User: The target here is a DsrE/DsrF-like family protein from Knoellia sp. DB2414S, and the chain shown may be only one domain of it. The binder is a 68-residue minibinder.
Target sequence: MSTATTRAEDEVGVVIHLDEDTSGKFEAVLRNVGHLLDELDRSPVELVAHGPGVAVMLRSNPHAGTVQDLRDRGLSLVACGNTLARMDIAPQELAPGVSVASSGLGQLVRRQRQGWSYVRP
Starting binder: MSEEEYLDAFDDTFERIYDEEVAAASSSLSSSSSSSSSSLSSGEWAAILRAAYERAEREMAELVRRSG

Predicted starting complex, target first:
């Protein structure tokens, strides 16, 4: 019976670290995320943006439409709160559905301690 | 030390250590060379991240002990 605490093997997924905004990086990472969502049938995929990478999660970013398409396909989005504060980015500037962790690097460690695979494309 | 002060200090310490370790790993690889370099595997990045976090925990424990 019960299933209330089900979580031993299901919710382990892939956490993706994006901390650069160099030319072409956002496109490459978002393309890799799309491939992972296609290939990983039930594993969660979470993108954690830290440092310059947080720009991909702004409503104003040229890739915002692609980000929302990926979110609609199950991508979880996490921005580093300390980065947002250092860059003076208000929460209202974030795209829909972005969660904020106080530390993006800390979120990456937390997911690894939960057994997630870490990928830095 | 307040909880907010602790968390801010931890994050600063962790990011400093992380940046130091990444810079050290990157510079041993190459600076301008033809082999250009993206260099570290995801496993190596993960190990750096975990080691930096553990060191930050130790530095923070020492800081809290000295301030108590």
């Amino acid at each position: 019976m019960s299933t209330a605490t089900t979580r031993a093997e299901d919710e382990v997924g892939v956490v993706i670290h994006l901390d650069e905004d160099t030319s072409g990086k956002f496109e490459a990472v978002l393309r890799n995320v799309g491939h992972l969502l296609d290939e990983l049938d039930r594993s969660p995929v979470e993108l954690v943006a830290h440092g310059p990478g947080v720009a991909v999660m702004l409503r104003s970013n040229p890739h915002a439409g692609t980000v929302q398409d990926l979110r609609d396909r199950g991508l979880s989005l996490v921005a580093c709160g300390n980065t947002l504060a250092r860059m003076d980015i208000a929460p209202q500037e974030l795209a829909p559905g972005v969660s904020v962790a106080s530390s993006g690097l800390g979120q990456l460690v937390r997911r690894q301690r939960q057994g997630w695979s870490y990928v830095r494309p | 030390m307040s909880e907010e002060e602790y968390l801010d200090a931890f994050d600063d310490t962790f990011e400093r250590i992380y940046d130091e370790e990444v810079a050290a790993a990157s510079s041993s690889l190459s600076s301008s060379s033809s082999s250009s370099s993206s260099s570290l595997s995801s496993g190596e990045w993960a190990a750096i991240l975990r080691a930096a976090y553990e060191r930050a925990e130790r530095e923070m424990a020492e800081l809290v002990r000295r301030s108590g």
What does the site look like?

Model: Its centre is greasy: target residues Leu105, Leu108, Val109 and Tyr118. Around that lie polar and positively charged residues, including Asn82, Arg86, Gln112, Arg113 and Arg120. The binder covers it with two helices. Everything said here about structure and binding comes from computer prediction; none of it has been measured at the bench. Each trial alters the running best, and its replacements are kept only if the result is predicted to bind better.

User: The first trial is p.Phe14Val + p.Ser42Thr. On helix 1, Phe14 packs against the target's Leu105 and Val109; on helix 2, Ser42 hydrogen-bonds to the backbone of Arg120. Is the binder improved by this pair?

Model: It appears not; predicted binding worsens by a large margin, and the starting design remains the running best. The model offers no dependable placement for either new side chain. Valine is smaller than phenylalanine and may fill the greasy patch less well, but the pair can't be separated.

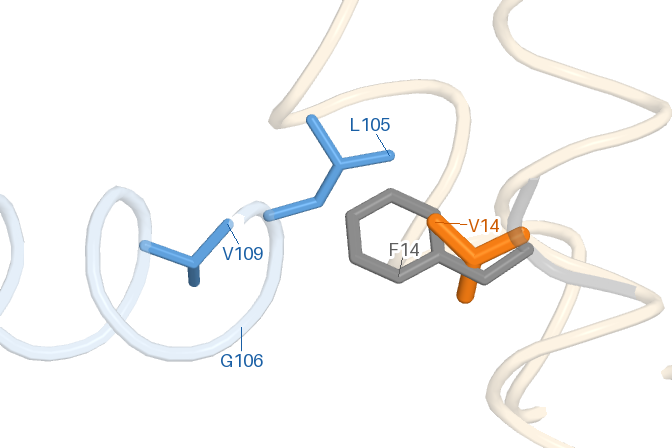
p.Phe14Val beside target residues Leu105, Gly106 and Val109, with the old side chain in gray, the new one in orange, the target in blue, and the variant laid onto the earlier pose. In every panel, a dashed line is a polar contact in that particular model; some don't hold up in repeat predictions, and the text doesn't count them.

User: Next is p.Glu15Lys + p.Ala46Arg. Glu15 forms a salt bridge with the target's Arg86 and lies against Leu105, while Ala46 packs on Tyr118. What's this likely to do to binding?

Model: Likely diminish it, by the prediction, so the running best stands. Neither contact can be read reliably in the variant. One plausible cause is charge: Lys15 would bring a positive group towards Arg86, which is also positive. Arg46 may contribute too.

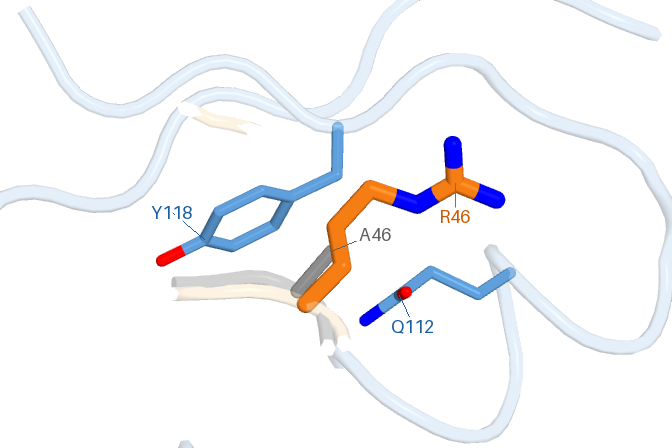
p.Ala46Arg near target residues Gln112 and Tyr118, laid onto the earlier design's pose.

User: Now p.Tyr18Ile + p.Leu49Glu. Tyr18 rests on the target's Leu105, and Leu49 sits among Leu105, Leu108 and Tyr118. Is that favourable or unfavourable for binding?

Model: Unfavourable, and strongly so in the prediction; the running best is unchanged. The modelled pose is too uncertain to list new contacts. Glu49 would place a negative charge in greasy surroundings, which probably costs binding, though the loss of Tyr18's aromatic ring could also matter.

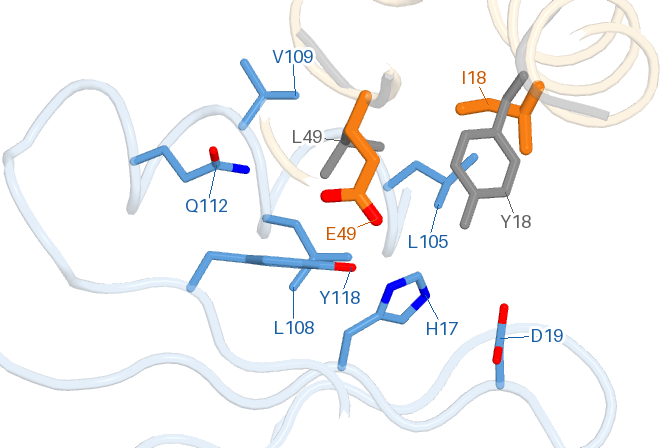
p.Tyr18Ile and p.Leu49Glu, laid onto the earlier pose, near target residues Leu105, Leu108 and Tyr118.

User: Take p.Asp11Leu + p.Ser42Thr. Asp11, on helix 1, hydrogen-bonds to the target's Asn82, and Ser42 still holds the backbone of Arg120. Is this a worse binder than the running best?

Model: Yes, it is predicted to bind worse, and neither replacement is kept. No trustworthy contacts emerge for Leu11 or Thr42. Leucine can't replace the hydrogen bond to Asn82, which may explain part of the loss.

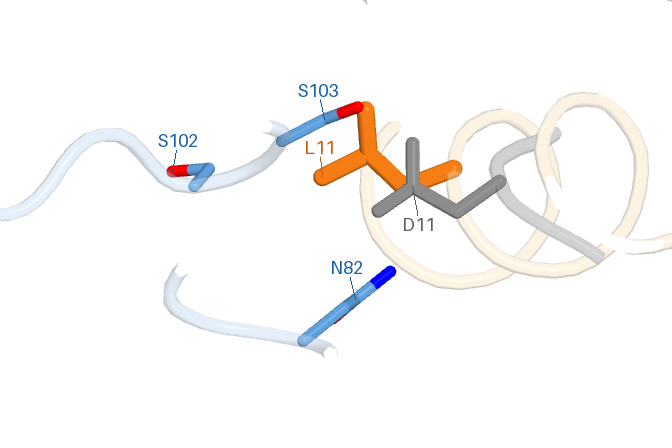
p.Asp11Leu with target residues Asn82, Ser102 and Ser103.

User: What about p.Ser42Leu alone, at the residue that hydrogen-bonds to the backbone of Arg120? Is it an upgrade?

Model: No, a downgrade, and a large one by the prediction. The running best keeps Ser42. The new side chain's position is unreliable, but leucine has no polar group with which to make that hydrogen bond, a likely reason for the drop.

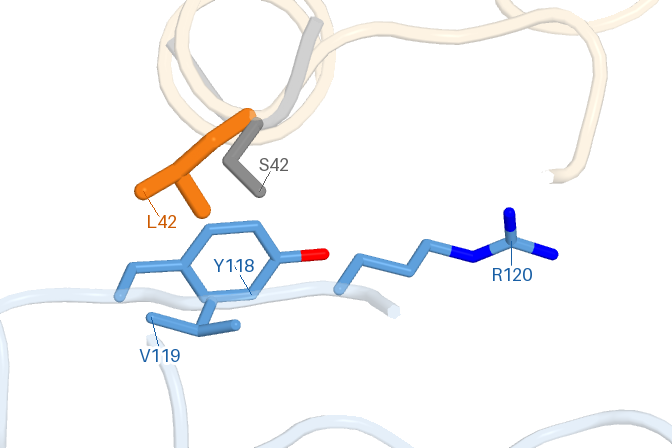
p.Ser42Leu, laid onto the earlier pose, near target residues Tyr118, Val119 and Arg120.

User: Then p.Asp11Gly + p.Ala46Val, touching the Asn82 hydrogen bond and the packing on Tyr118. Is the binder improved?

Model: It appears not; binding is predicted to worsen, and the running best carries on unaltered. The variant's contacts can't be trusted. Glycine has no side chain to reach Asn82, and valine is bulkier than alanine; either could be responsible.

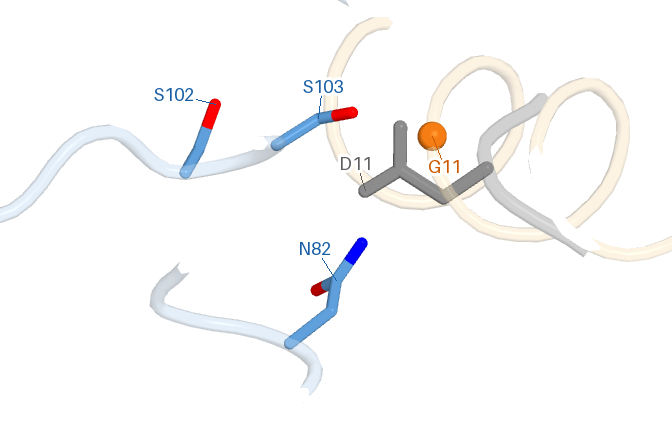
p.Asp11Gly with target residues Asn82, Ser102 and Ser103.

User: Consider p.Asp11Asn + p.Phe14Leu. Asp11 bonds to Asn82, and Phe14 packs on Leu105 and Val109. What's the likely effect?

Model: Likely an enhancement, according to the prediction, so both replacements enter the running best. Asn11 now hydrogen-bonds to the backbone of the target's Ser102 and packs on Ser103. Leu14 keeps Leu105 but loses Val109, while the binder's Tyr53 gains Gly106. Asn11's new polar contact may help, but the two replacements can't be credited separately.

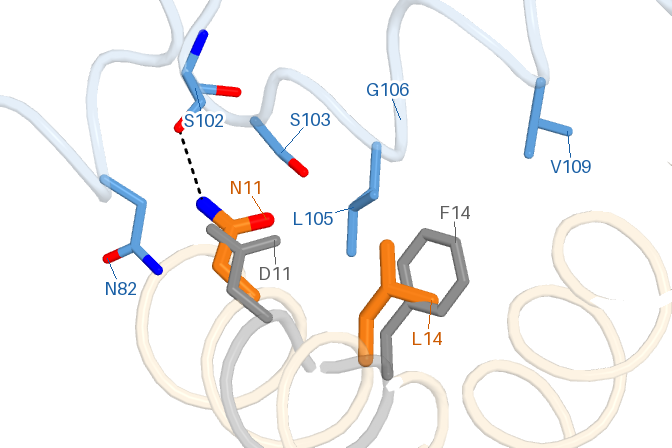
p.Asp11Asn and p.Phe14Leu near target residues Asn82, Ser102, Ser103 and Leu105.

User: On that new background, p.Trp45Asp + p.Ala46Gln. Trp45 packs on the target's Tyr118 and Arg120, and Ala46 on Tyr118. Favourable or unfavourable?

Model: Unfavourable, with a large predicted loss; the running best keeps Trp45 and Ala46. The model settles on no firm contacts for the new pair. Both bring polarity to a place where nonpolar side chains lay against Tyr118, a probable but unseparated cause.

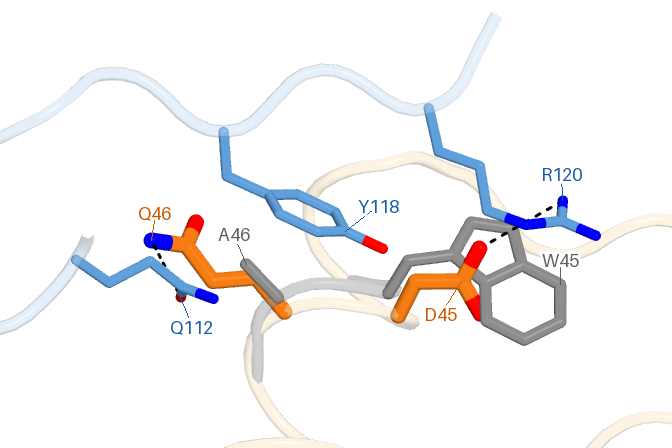
p.Trp45Asp and p.Ala46Gln near target residues Gln112, Tyr118 and Arg120.

User: Next, p.Tyr18Arg + p.Glu57Arg. Tyr18 packs on Leu105, and Glu57 makes a salt bridge with the target's Arg113. Does this bind worse than the running best?

Model: Yes, far worse in the prediction, so it is set aside. Neither arginine has a credible modelled position. Arg57 would replace an attraction to Arg113 with a repulsion, a likely contributor, though Arg18 changed at the same time.

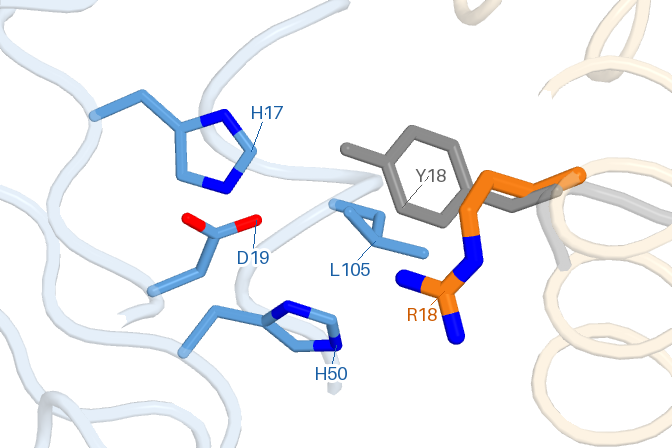
p.Tyr18Arg, laid onto the earlier pose, near target residues His17, Asp19, His50 and Leu105.

User: Is p.Ala46Ile, a single replacement where alanine packs on Tyr118, an upgrade?

Model: No, a downgrade by the prediction, and Ala46 stays. Ile46 still packs on Tyr118, but contacts elsewhere disappear: Glu15 with Arg86, Ser42 with the backbone of Arg120, and the binder's Arg50 with Gln112. The extra bulk may disturb how the binder settles.

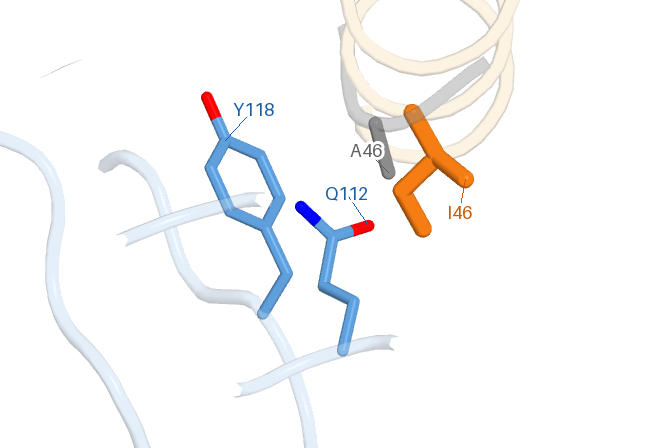
p.Ala46Ile near target residues Gln112 and Tyr118.

User: Back to position 42, with p.Ser42Asp. Serine hydrogen-bonds to the backbone of Arg120. Is the binder improved?

Model: It appears so, in the prediction, and Asp42 joins the running best. Its side chain keeps the hydrogen bond to Arg120's backbone and also packs on Val119. A negative charge close to positive Arg120 probably suits this spot.

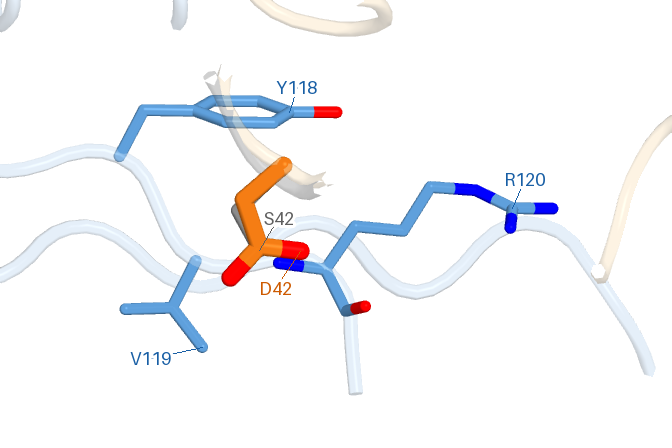
p.Ser42Asp near target residues Tyr118, Val119 and Arg120.

User: Now p.Ser37Lys, in the loop between the helices, where serine makes only slight contact with the target's Glu20 and Arg120. What's that likely to do?

Model: Likely nothing much: predicted binding is about the same, so the running best retains Ser37. Lys37 has only a marginal contact with Arg120, in keeping with the small effect.

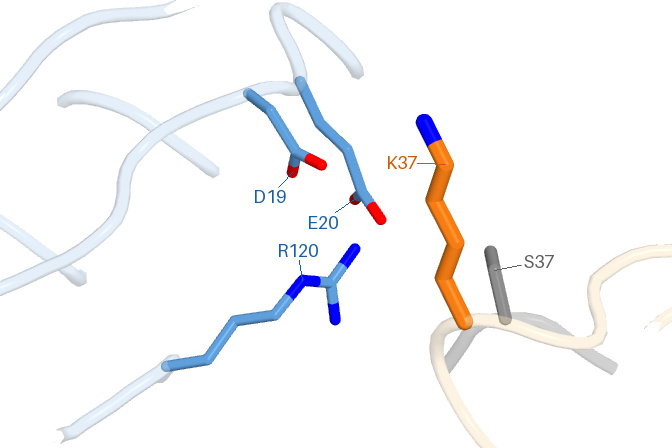
p.Ser37Lys near target residues Asp19, Glu20 and Arg120.

User: Try p.Ala46Ser, again at the alanine packed on Tyr118. Favourable or unfavourable?

Model: Unfavourable, by the prediction; Ala46 is retained. Ser46 still packs on Tyr118 and even gains a hydrogen bond to Gln112, but the salt bridge between Glu15 and Arg86 is lost. The added polarity may not repay that cost.

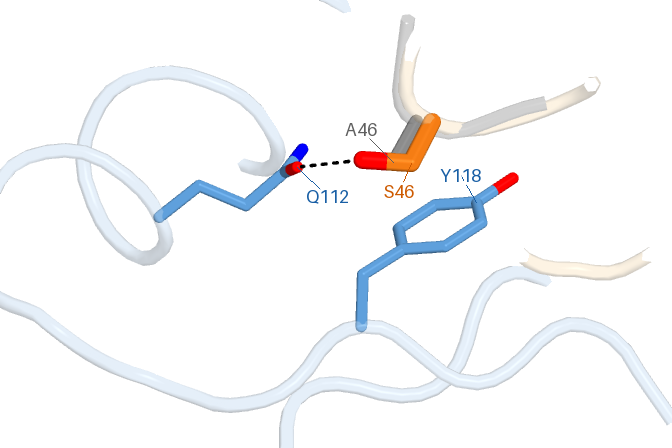
p.Ala46Ser near target residues Gln112 and Tyr118.

User: Then p.Leu7Glu + p.Ser37Lys. Leu7, on helix 1, has no lasting contact with the target, and Ser37 makes only a glancing one. Is this a worse binder than the running best?

Model: No, it is predicted to bind better, and both replacements are carried forward. Glu7 hydrogen-bonds to the target's Ser102 and packs on it; Lys37 remains marginal. Since p.Ser37Lys alone changed little on this same background, the gain probably comes mostly from Glu7, whose polar side chain suits a serine.

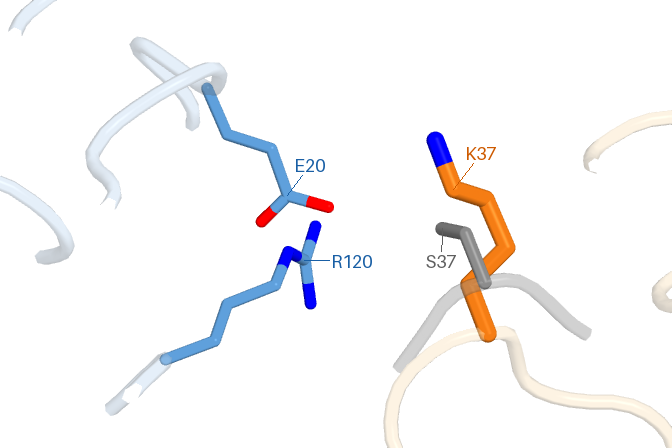
p.Ser37Lys near target residues Glu20 and Arg120.

User: Is p.Ser38Glu + p.Trp45Met an upgrade? Ser38, in the loop, has no stable target contact, while Trp45 packs on Tyr118 and Arg120.

Model: Yes, a predicted upgrade, and the running best takes on both. Met45 covers the same two target residues as tryptophan did, Glu38 gains no settled contact, and Asp42 now packs on Arg120 too. The contacts don't show which replacement matters.

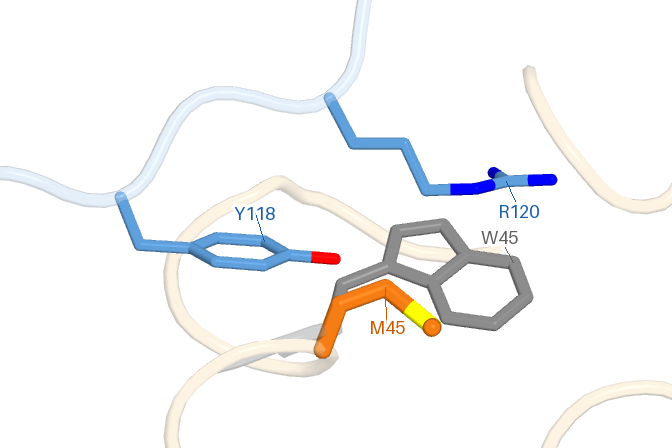
p.Trp45Met near target residues Tyr118 and Arg120.

User: Next, p.Lys37Tyr + p.Asp42Glu. Lys37 now has no firm target contact; Asp42 packs on Val119 and Arg120 and hydrogen-bonds to Arg120's backbone. Is the binder improved?

Model: It appears not; binding is predicted to worsen, so Lys37 and Asp42 stay. Yet Glu42 keeps every listed contact of Asp42, and Tyr37 gains none. The contacts leave the loss unexplained.

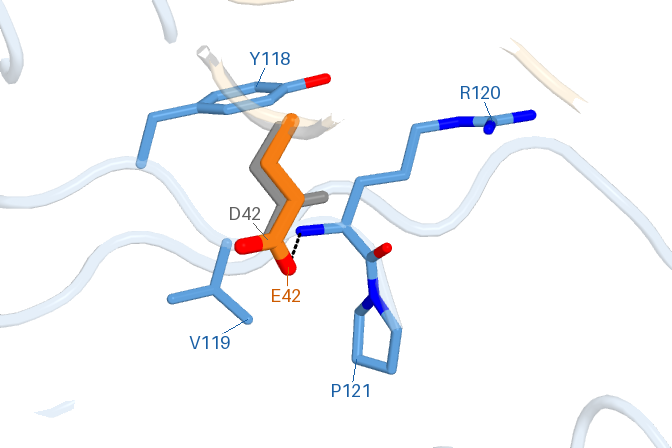
p.Asp42Glu near target residues Tyr118, Val119, Arg120 and Pro121.

User: What would p.Gly43Pro do, early in helix 2, where glycine has no steady contact with the target?

Model: Likely nothing: the prediction is about level, and the running best keeps Gly43. Pro43 touches nothing either. Nearby, Lys37 gains a salt bridge with the target's Asp19 and a hydrogen bond from its own backbone to Arg120, but Glu38 comes close to Glu20, which is also negative. These effects may offset one another.

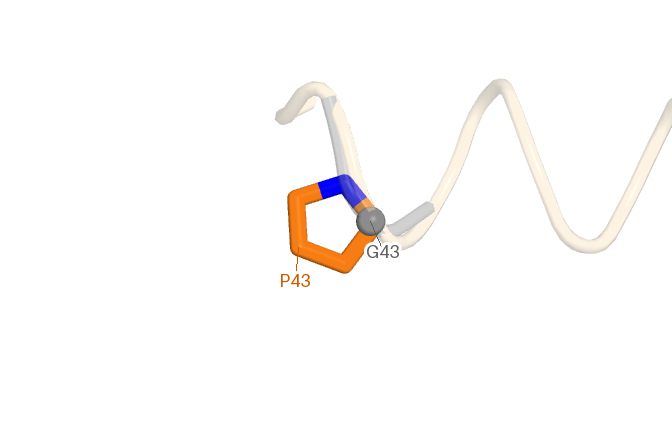
p.Gly43Pro, with no target residue close enough to be drawn.

User: And p.Val22Ile + p.Arg50Glu? Val22 doesn't steadily touch the target; Arg50 hydrogen-bonds to Gln112 and packs on it. Favourable or unfavourable?

Model: Neither; it looks neutral in the prediction, and the running best is unchanged. Ile22 stays out of contact, while Glu50 exchanges Gln112 for a salt bridge with Arg113. Lys37 gains Asp19 but also nears the like-charged Arg120, and Asp42 loses its packing there. Gains and losses may roughly cancel.

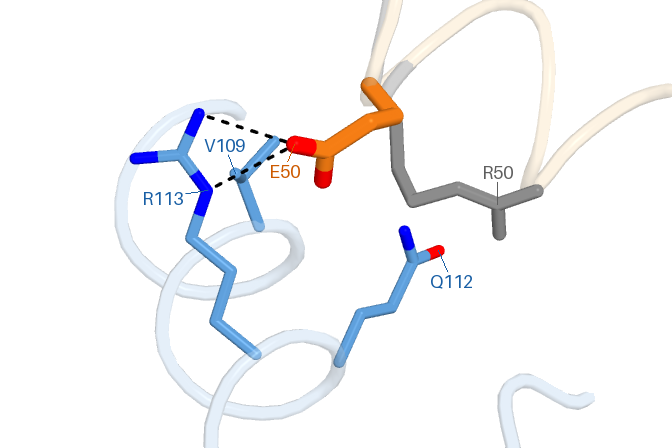
p.Arg50Glu near target residues Val109, Gln112 and Arg113.

User: Now p.Ser27Ala + p.Ser31Gly, both on helix 1 and both without steady target contact. Does this bind worse than the running best?

Model: No, it is predicted to bind about the same, and it isn't adopted. Ala27 and Gly31 still make no steady contact, which fits the small effect. Shifts around Lys37 and Glu38 bring no clear net benefit.

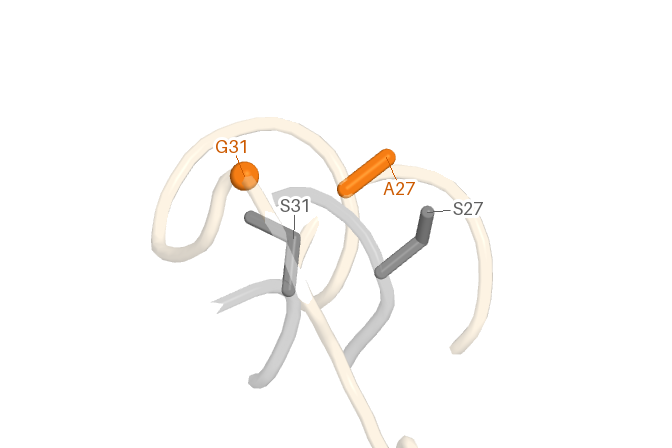
p.Ser27Ala and p.Ser31Gly, with no target residue close enough to be drawn.

User: That completes the trials. Which design is the overall best?

Model: The running best after p.Ser38Glu + p.Trp45Met. It also carries Glu7, Asn11, Leu14, Lys37 and Asp42, and is predicted to bind far better than the starting design.
Final binder: MSEEEYEDAFNDTLERIYDEEVAAASSSLSSSSSSSKESLSDGEMAAILRAAYERAEREMAELVRRSG

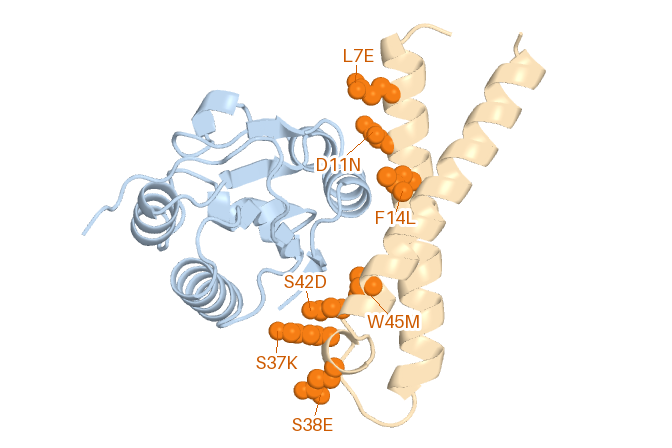
The whole final complex, with the target in pale blue, the binder in pale orange, and the side chains that differ from the start as orange spheres.

User: So what does this target want from a binder?

Model: The predictions favor a nonpolar core with polar and charged contacts placed around it. Leu14, Tyr18 and Leu49 cover Leu105, with Leu49 also reaching Leu108 and Tyr118. Tyr53 spans Gly106, Val109 and Arg113, though it was never varied. Met45 lies on Tyr118 and Arg120. Position 46 favors small, nonpolar alanine: isoleucine and serine each do worse alone.

Around that core, Glu15 pairs with Arg86 and Glu57 with Arg113, so acids look suitable there. At position 42, aspartate is favored over serine, and leucine does badly; glutamate was tried only alongside another replacement, so its own effect is unknown. Glu7 suits Ser102. Asn11 lies by Ser103 in the final model, where its earlier hydrogen bond to Ser102 is no longer listed. Position 50 seems to accept either arginine or glutamate, and positions 22, 27, 31 and 43 look tolerant.

What to avoid is charge buried against the greasy patch, positive side chains facing Arg86 or Arg113, and extra bulk at position 46. Several of these lessons rest on paired replacements, so they remain tentative until each change is tested alone.